# Fitting a nanobody to a patch of rings and charges

Aromatic rings favor being covered, while charged groups are costly to take out of water unless they find a partner. The site considered here, on the NADH:ubiquinone oxidoreductase 30kDa subunit domain-containing protein from Eubacteriales, puts both side by side: a helical stretch carries phenylalanine and tyrosine close to a pair of glutamates.

Every structure here is computed, and every verdict on binding comes from a prediction about the interface, not a measurement.

The target: MAEIINPADVLIDIDVTELLPKVMEFKTNGYRISQACAAYINEKYELSYSFTDLNTYEFITLRVVIDVDTEVPSISEIIPAAVFYENEMKELFGVKIKMINLDYDNKLYRINAKAPLGPKEGN

The starting nanobody: EVQLVESGGGLVQTGGSLRLSCTASGSSVGLMLLGWYRQVPGTQYELVAGIFRNGITVYEDSVKGRFTISRDNAKNTLYLQMNSLKPEDTGMYYCAGTLRGGKSRSWGQGTQVTVSS

Modelled complex:
Amino acid sequence: MAEIINPADVLIDIDVTELLPKVMEFKTNGYRISQACAAYINEKYELSYSFTDLNTYEFITLRVVIDVDTEVPSISEIIPAAVFYENEMKELFGVKIKMINLDYDNKLYRINAKAPLGPKEGN
Amino acid sequence: EVQLVESGGGLVQTGGSLRLSCTASGSSVGLMLLGWYRQVPGTQYELVAGIFRNGITVYEDSVKGRFTISRDNAKNTLYLQMNSLKPEDTGMYYCAGTLRGGKSRSWGQGTQVTVSS
């Protein structure tokens, strides 16, 4: 695999509550998702969502640091292909990802009801 | 260990078709979360298409309707059928996948796709 080493890297630390608004902003501005992944560091998850602007070659990573039991909203309503990366994060690391439905009729956003993971097990 | 070997890349005119193949060894393709990724020179790679173990597929928006990911468990092979190719589809295409319980994504060596006008 060829690896692009740091052509115009930008790292932005955000709170988990900023994730969906930021991803929507990038989607609206024509960015494409390049990667999403997790790392387990110092008993926490570091989640990285990386985007590329093909016009400027800007590469921007949103980093979210969460406790392992924190539930993170899915970005797949905004970027459908991201569900593939999100499933990878769940399978490799056990990240808890919450699906949110989308509703254009000025109601709560919805797409799919999340199947329960057995909430009393904790892991 | 899992090894992935791609083939089927080449030079094709705009509007043409190619079929990429990725043969796995060391594990069954049916046990992997598999995808095709591409990289345009000077950029980062991106997911083109993915297939879940239950057969559900996902596609990047610019290829939806033109590309089809599939797999053949008997041949232990993942495919990408690429139709209506455009110059923008030019890039190095990689097969990659994740085993349940694995520690990282396994990658193939890549196969070049070049679409001329």

Numbering runs sequentially along each chain and follows no antibody scheme. Each round mutates the best nanobody so far, called the template.

## Round 1: Leu34Ile/Gly35Leu

Leu34 and Gly35, in the binder's CDR1 loop, only graze target Phe84. The variant's predicted verdict: strongly detrimental. No reliable pose emerges, perhaps because position 35 has little room for a side chain. The template stays.

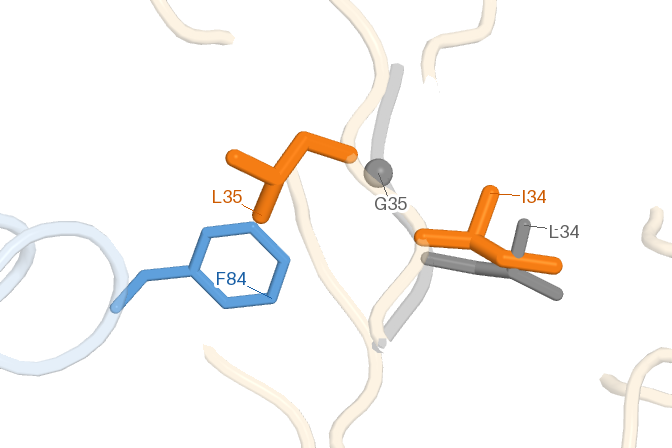
Leu34Ile/Gly35Leu overlaid on the earlier pose by target Phe84, with old side chains gray, new ones orange and target residues blue. The close-ups each come from a single predicted structure, whose polar contacts are dashed; the description keeps to bonds found in a majority of the models.

## Round 2: Leu33Gln/Ile56Arg

Leu33 in CDR1 rests against target Phe84, Asn87 and Glu88, while Ile56 in CDR2 has no lasting contact. The thing to know about this pair is that it strengthens the predicted interaction, so it enters the template.

Gln33 still lies against target Phe84 and adds hydrogen bonds to that residue's backbone and to Asn87. An amide plausibly suits this polar edge better than leucine, though Arg56, still without a steady partner, may contribute.

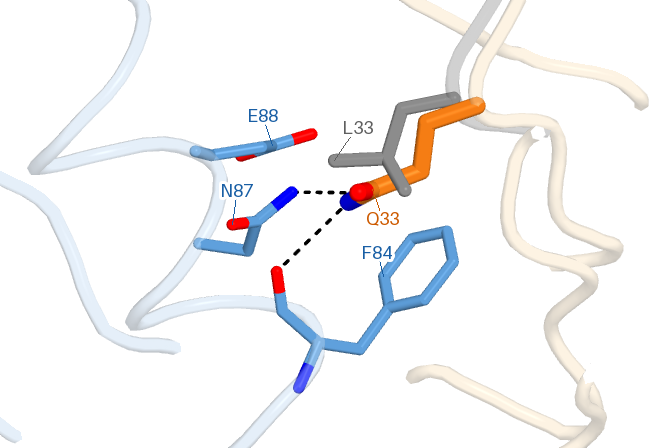
Leu33Gln beside target Phe84, Asn87 and Glu88.

## Round 3: Gly35Glu/Arg100Met

Gly35 brushes target Phe84, and Arg100 in CDR3 brushes target Glu91. The pair's effect on modelled binding: probable severe impairment. The nanobody cannot be placed with confidence. Crowding an acid against a ring could be responsible, as could removing a positive charge near a glutamate.

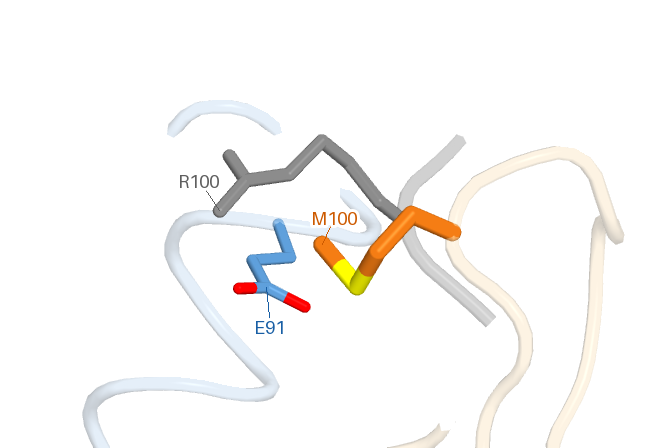
Arg100Met overlaid on the earlier pose near target Glu91.

## Round 4: Gly102Tyr/Arg105Tyr

In CDR3, Gly102 just reaches target Leu92, and Arg105 forms a salt bridge with target Glu88. Judged against the template, the pair confers greatly diminished predicted binding. The pose becomes uncertain. Tyrosine cannot replace arginine's charge, a plausible cost, although new bulk at 102 may also matter.

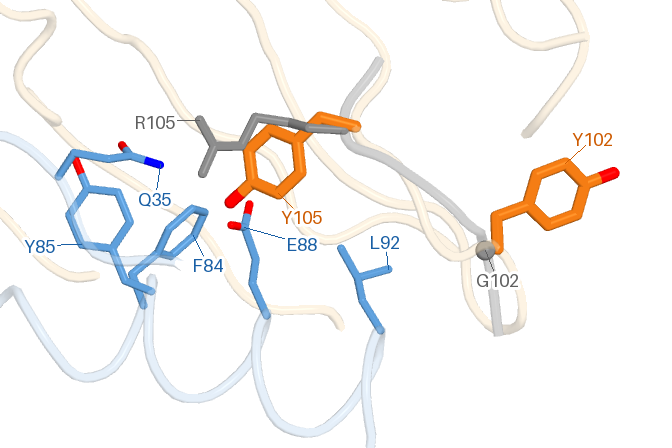
Gly102Tyr/Arg105Tyr overlaid on the earlier pose with target Gln35, Phe84, Tyr85, Glu88 and Leu92.

## Round 5: Gly50Arg/Arg53Leu

In CDR2, Gly50 lightly touches target Phe84, and Arg53 makes a salt bridge to target Glu91. Evaluated computationally, these mutations hurt binding badly. With no dependable pose, a crowded arginine at 50 and the missing charge at 53 both remain possible causes.

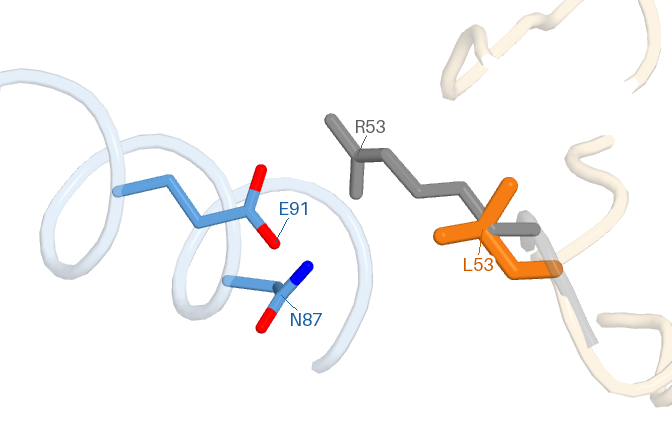
Arg53Leu overlaid on the earlier pose near target Asn87 and Glu91.

## Round 6: Leu34Phe/Thr98Lys

Leu34 grazes target Phe84, while Thr98 in CDR3 nestles against target Glu88 and Leu92. The computed verdict on this variant: strongly detrimental. No convincing complex results. Lysine near a glutamate looks attractive, but both replacements are larger and may simply not fit.

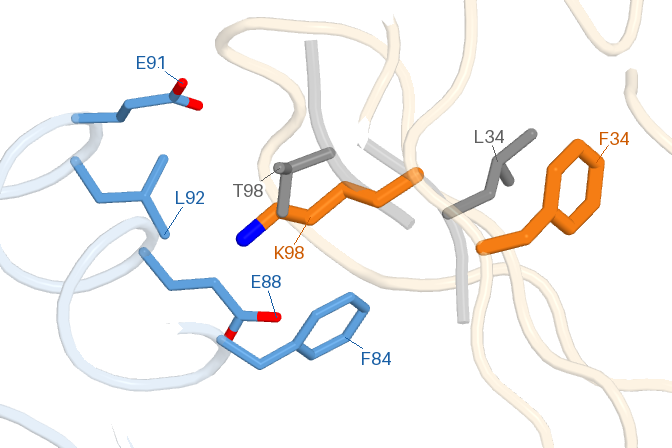
Leu34Phe/Thr98Lys with target Phe84, Glu88, Glu91 and Leu92.

## Round 7: Gln33Val/Gly35Val/Arg105Tyr

Gln33 hydrogen-bonds to target Phe84 and Asn87, Gly35 skims target Phe84, and Arg105 pairs with target Glu88. The thing to know about this trio is that it leaves predicted binding about where it was.

The pose, however, is different. Val33 now meets target Thr17, Glu18 and Pro21, Val35 grazes that proline, and Tyr105 lies against target Leu20, Pro73 and Ile100. The more hydrophobic side chains seem to find another surface, so the tie is no evidence that the original site tolerates them. The template is unchanged.

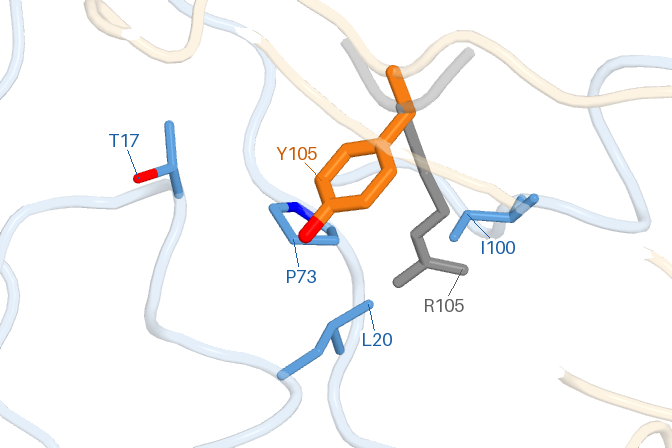
Arg105Tyr near target Thr17, Leu20, Pro73 and Ile100, with the old binder overlaid on the new pose.

## Round 8: Val29Ser/Gly30Ser

Neither of these CDR1 residues touches the target consistently. Judged against the template, the pair confers improved predicted binding and is carried forward.

The serines make no steady contact either, but the interface shifts. Binder Met32 now meets target Glu91, while Thr98 gains a hydrogen bond to target Glu88 and Arg105 settles against that same glutamate. Gln33 loses its packing against target Asn87, and Arg53 its salt bridge to target Glu91. The serines may act indirectly, by reshaping the loop.

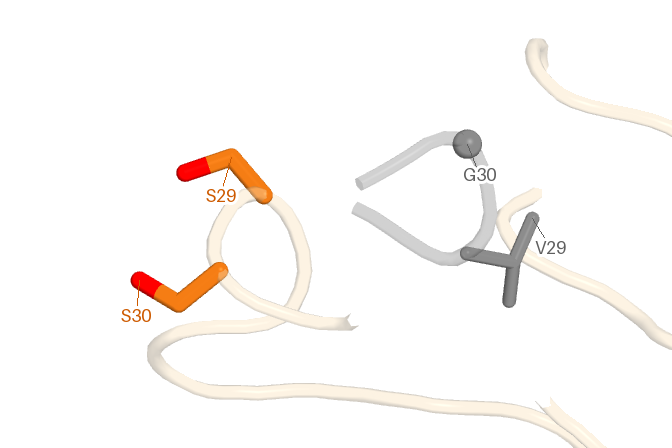
Val29Ser/Gly30Ser, with the old binder overlaid on the new pose and no target residue close enough to draw.

## Round 9: Phe52Met/Asn54Trp

In CDR2, Phe52 covers target Val83, Phe84 and Asn87, while Asn54 has no regular partner. When binding is modelled, the pair hurts it. Met52 keeps target Phe84 and Asn87 but loses Val83, and Trp54 gains nothing steady. A flexible methionine probably covers this patch less well than a broad ring.

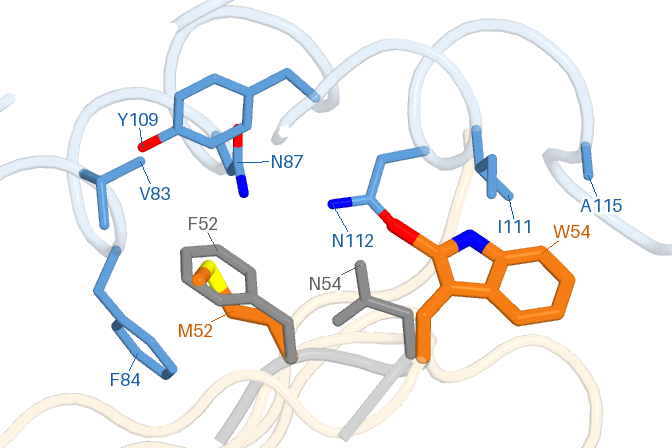
Phe52Met/Asn54Trp with target residues including Val83, Phe84 and Asn87.

## Round 10: Ile51Leu/Ser104Asp/Arg105Trp

Ile51 in CDR2 grazes target Phe84, and Ser104 in CDR3 grazes target Leu92. Arg105 hydrogen-bonds to target Gln35, lies against Tyr85 and Glu88, and forms a salt bridge with the latter. The predicted verdict: strongly detrimental. No trustworthy pose remains. Removing a cation and adding an acid probably suits this acidic region poorly.

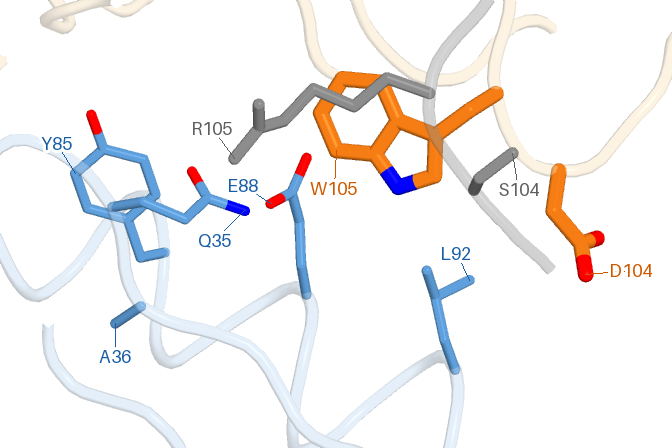
Ser104Asp/Arg105Trp overlaid on the earlier pose with target Gln35, Ala36, Tyr85, Glu88 and Leu92.

## Round 11: Arg56Tyr/Thr98Asn

Arg56 has no stable contact, whereas Thr98 hydrogen-bonds to target Glu88 and sits against both it and Leu92. The thing to know here is that the pair weakens the predicted interaction.

Tyr56 finds no steady partner. Asn98 still touches target Glu88 but loses the hydrogen bond and the Leu92 contact. Threonine's hydroxyl and methyl may serve these unlike neighbors better, though the lost charge at 56 could also count.

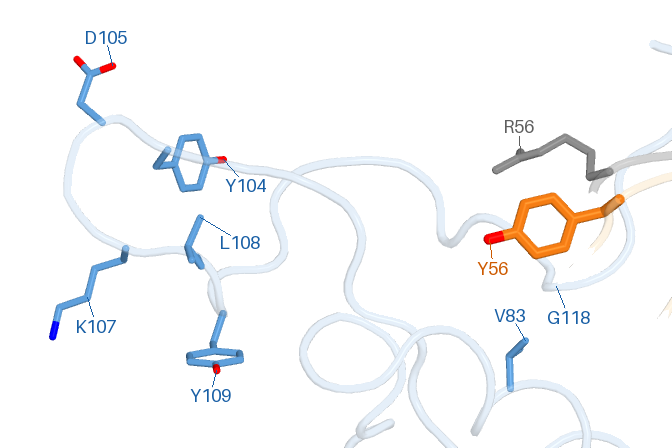
Arg56Tyr with target residues including Val83, Tyr104, Asp105 and Tyr109.

## Round 12: Met32Leu/Leu99Asn

Met32 in CDR1 leans on target Glu91, and Leu99 in CDR3 scarcely reaches target Leu92. The pair's effect on computed binding: probable improvement. Both mutations join the template. Leu32 and Asn99 make the same contacts as their predecessors, and Arg105 loses its packing against target Glu88 while keeping the salt bridge. These contacts do not explain the gain.

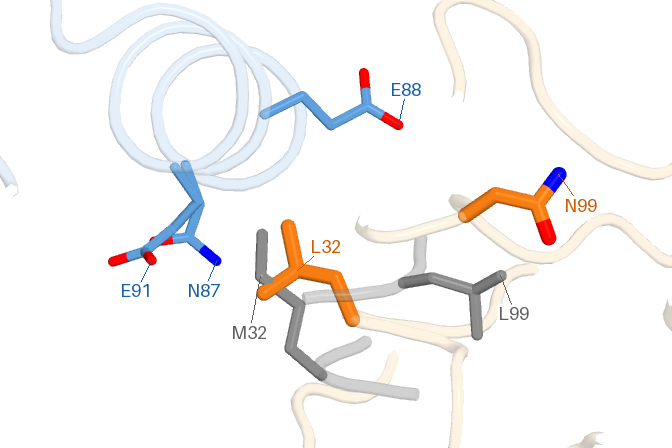
Met32Leu/Leu99Asn with target Asn87, Glu88 and Glu91.

## Round 13: Leu31Phe/Gly101Ala/Gly102Arg

Leu31 in CDR1 and Gly101 in CDR3 lack steady contacts, and Gly102 brushes target Leu92. Judged against the template, the trio confers improved predicted binding and takes its place.

None of the new side chains engages the target consistently, but binder Arg100 gains a salt bridge to target Glu91 and packs against Leu92. Replacing two flexible glycines may steady CDR3, although the three mutations cannot be told apart here.

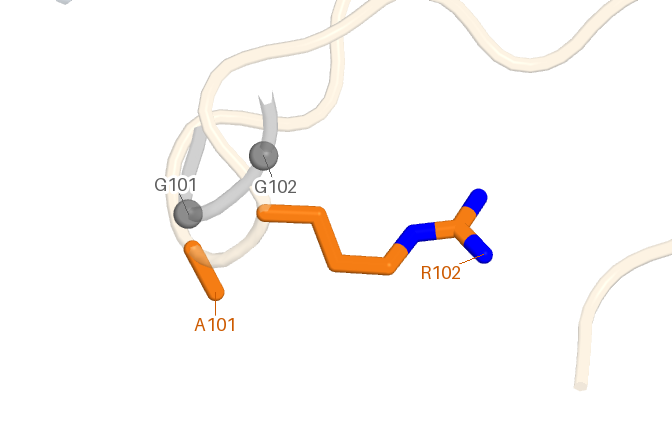
Gly101Ala/Gly102Arg, with no target residue close enough to draw.

## Round 14: Leu34Pro/Ile51Val/Phe52Val

Leu34 and Ile51 skim target Phe84, while Phe52 spans target Val83, Phe84 and Asn87. Evaluated in the model, the trio hurts binding severely.

Pro34 and Val51 keep their light touch, but Val52 reaches only target Phe84. Arg100 leaves target Leu92, although Gln33 regains its packing against target Asn87 and Arg53 its bridge to target Glu91. Reduced coverage at 52 is a likely cost, and proline may strain the backbone.

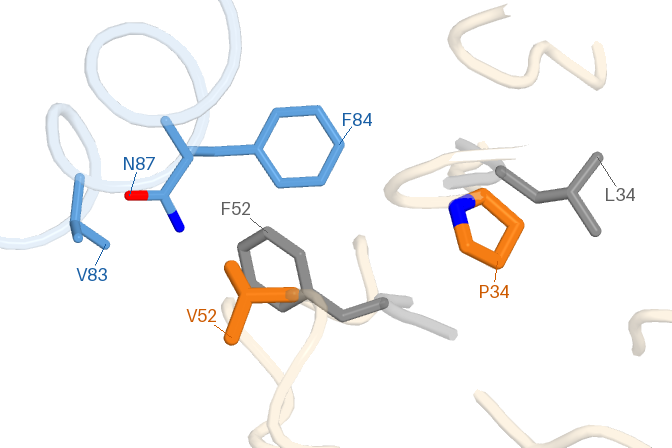
Leu34Pro/Phe52Val beside target Val83, Phe84 and Asn87.

## Round 15: Leu34Ile/Lys103Trp

Leu34 grazes target Phe84, and Lys103 in CDR3 lightly touches target Leu92 and Phe93. The computed verdict: detrimental. Ile34 keeps its faint contact, and Trp103 packs against both of the lysine's neighbors, so the contacts do not account for the loss. The missing charge or altered branching at 34 might outweigh the extra packing.

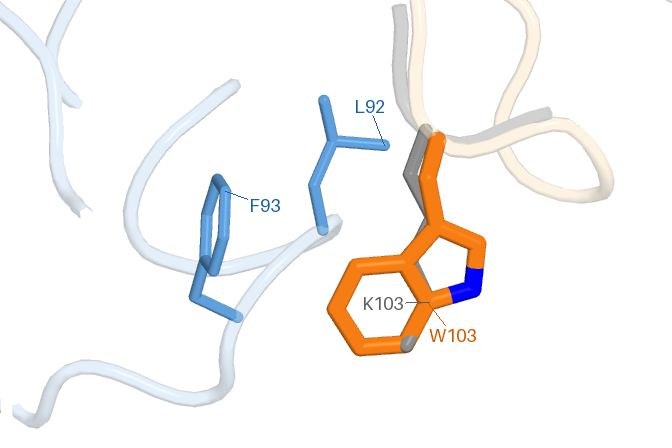
Lys103Trp beside target Leu92 and Phe93.

## Round 16: Gln33Trp/Lys103Ile

Gln33 hydrogen-bonds to target Asn87 and the Phe84 backbone, and Lys103 sits at the fringe of target Leu92 and Phe93. The thing to know about this pair is that it greatly weakens the predicted interaction. No pose is credible. Tryptophan is probably unable to reproduce the amide's bonds, and another positive charge is gone.

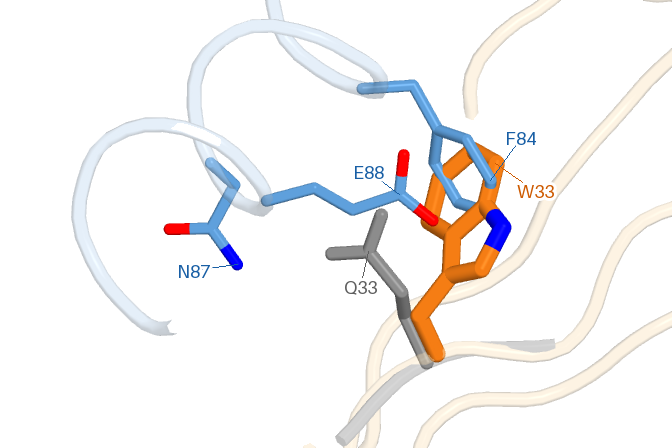
Gln33Trp overlaid on the earlier pose with target Phe84, Asn87 and Glu88.

## Round 17: Gln33Pro/Leu34Ile

Gln33 bonds to target Phe84 and Asn87, while Leu34 just reaches that phenylalanine. The pair's effect on modelled binding: probable severe impairment. The placement is again uncertain. Proline lacks the hydrogen-bonding side chain and may distort CDR1, though Ile34 could share the blame.

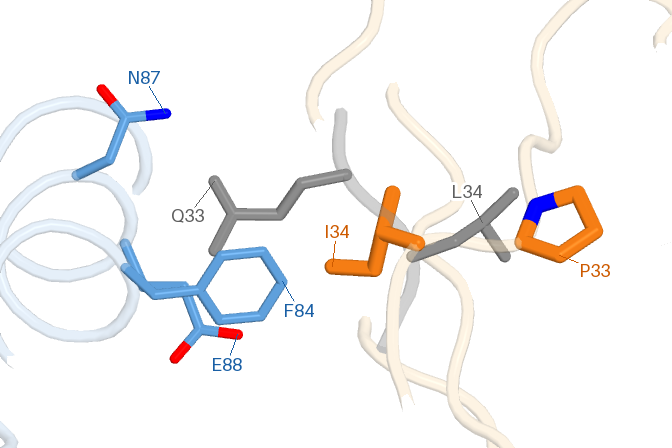
Gln33Pro/Leu34Ile overlaid on the earlier pose with target Phe84, Asn87 and Glu88.

## Round 18: Phe52Val/Val58Tyr

In CDR2, Phe52 covers target Val83, Phe84 and Asn87, and Val58 also rests on target Phe84. Judged against the template, the pair confers greatly diminished predicted binding.

Val52 retains only target Phe84. Tyr58 meets target Val83 and Phe84, and binder Lys103 gains a hydrogen bond to the backbone of target Leu92. A ring at 58 apparently cannot stand in for one at 52, or brings a cost of its own.

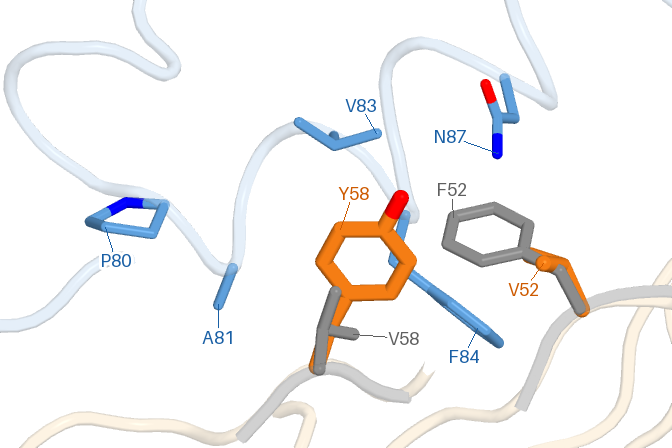
Phe52Val/Val58Tyr with target Pro80, Ala81, Val83, Phe84 and Asn87.

## The resulting design

The best design is the template from round 13, carrying Val29Ser/Gly30Ser/Leu31Phe/Met32Leu/Leu33Gln/Ile56Arg/Leu99Asn/Gly101Ala/Gly102Arg. It is predicted to bind far better than the start, with a confidently modelled interface.

Its sequence: EVQLVESGGGLVQTGGSLRLSCTASGSSSSFLQLGWYRQVPGTQYELVAGIFRNGRTVYEDSVKGRFTISRDNAKNTLYLQMNSLKPEDTGMYYCAGTNRARKSRSWGQGTQVTVSS

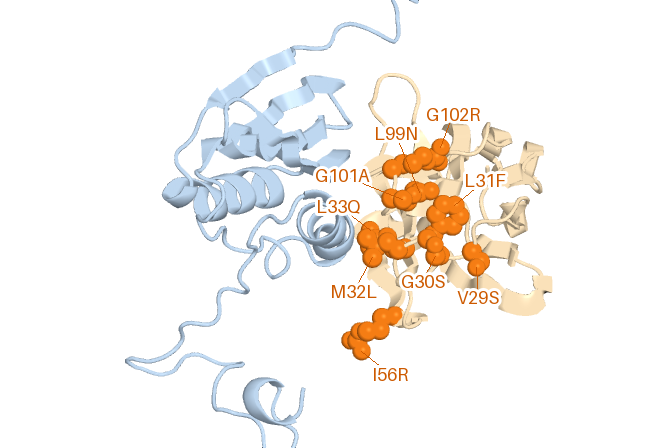
The whole final complex, with the target pale blue, the binder pale orange and side chains that differ from the start as orange spheres.

## What this target wants from a binder

The predictions favor hydrophobic cover around target Phe84, supplied by binder Leu47, Val58 and an aromatic ring at 52. At the edge of that patch they favor glutamine at 33, whose amide bonds to target Asn87 and the Phe84 backbone.

For the glutamates, they favor arginines at binder positions 100 and 105, paired with target Glu91 and Glu88 respectively. A compact threonine at 98 serves both target Glu88 and Leu92, and Leu32 rests against target Glu91. Loop positions with no steady contact are worth varying too, since they may help position their neighbors.

The framework also takes part, though no round tests it. Binder Glu46 and Glu60 pair with target Arg32, despite the like charge of binder Arg38 nearby, and Asp61 pairs with target Lys27. Binder Thr43 and Gln44 lie against target Thr52, Tyr57 and Phe59.

In this pose, the predictions disfavor variants that enlarge binder Gly35 or Gly50, replace Gln33, Leu34 or Thr98, remove the ring at 52, or strip positive charge from CDR3. Because those mutations always come with others, each warning is an inference from combinations.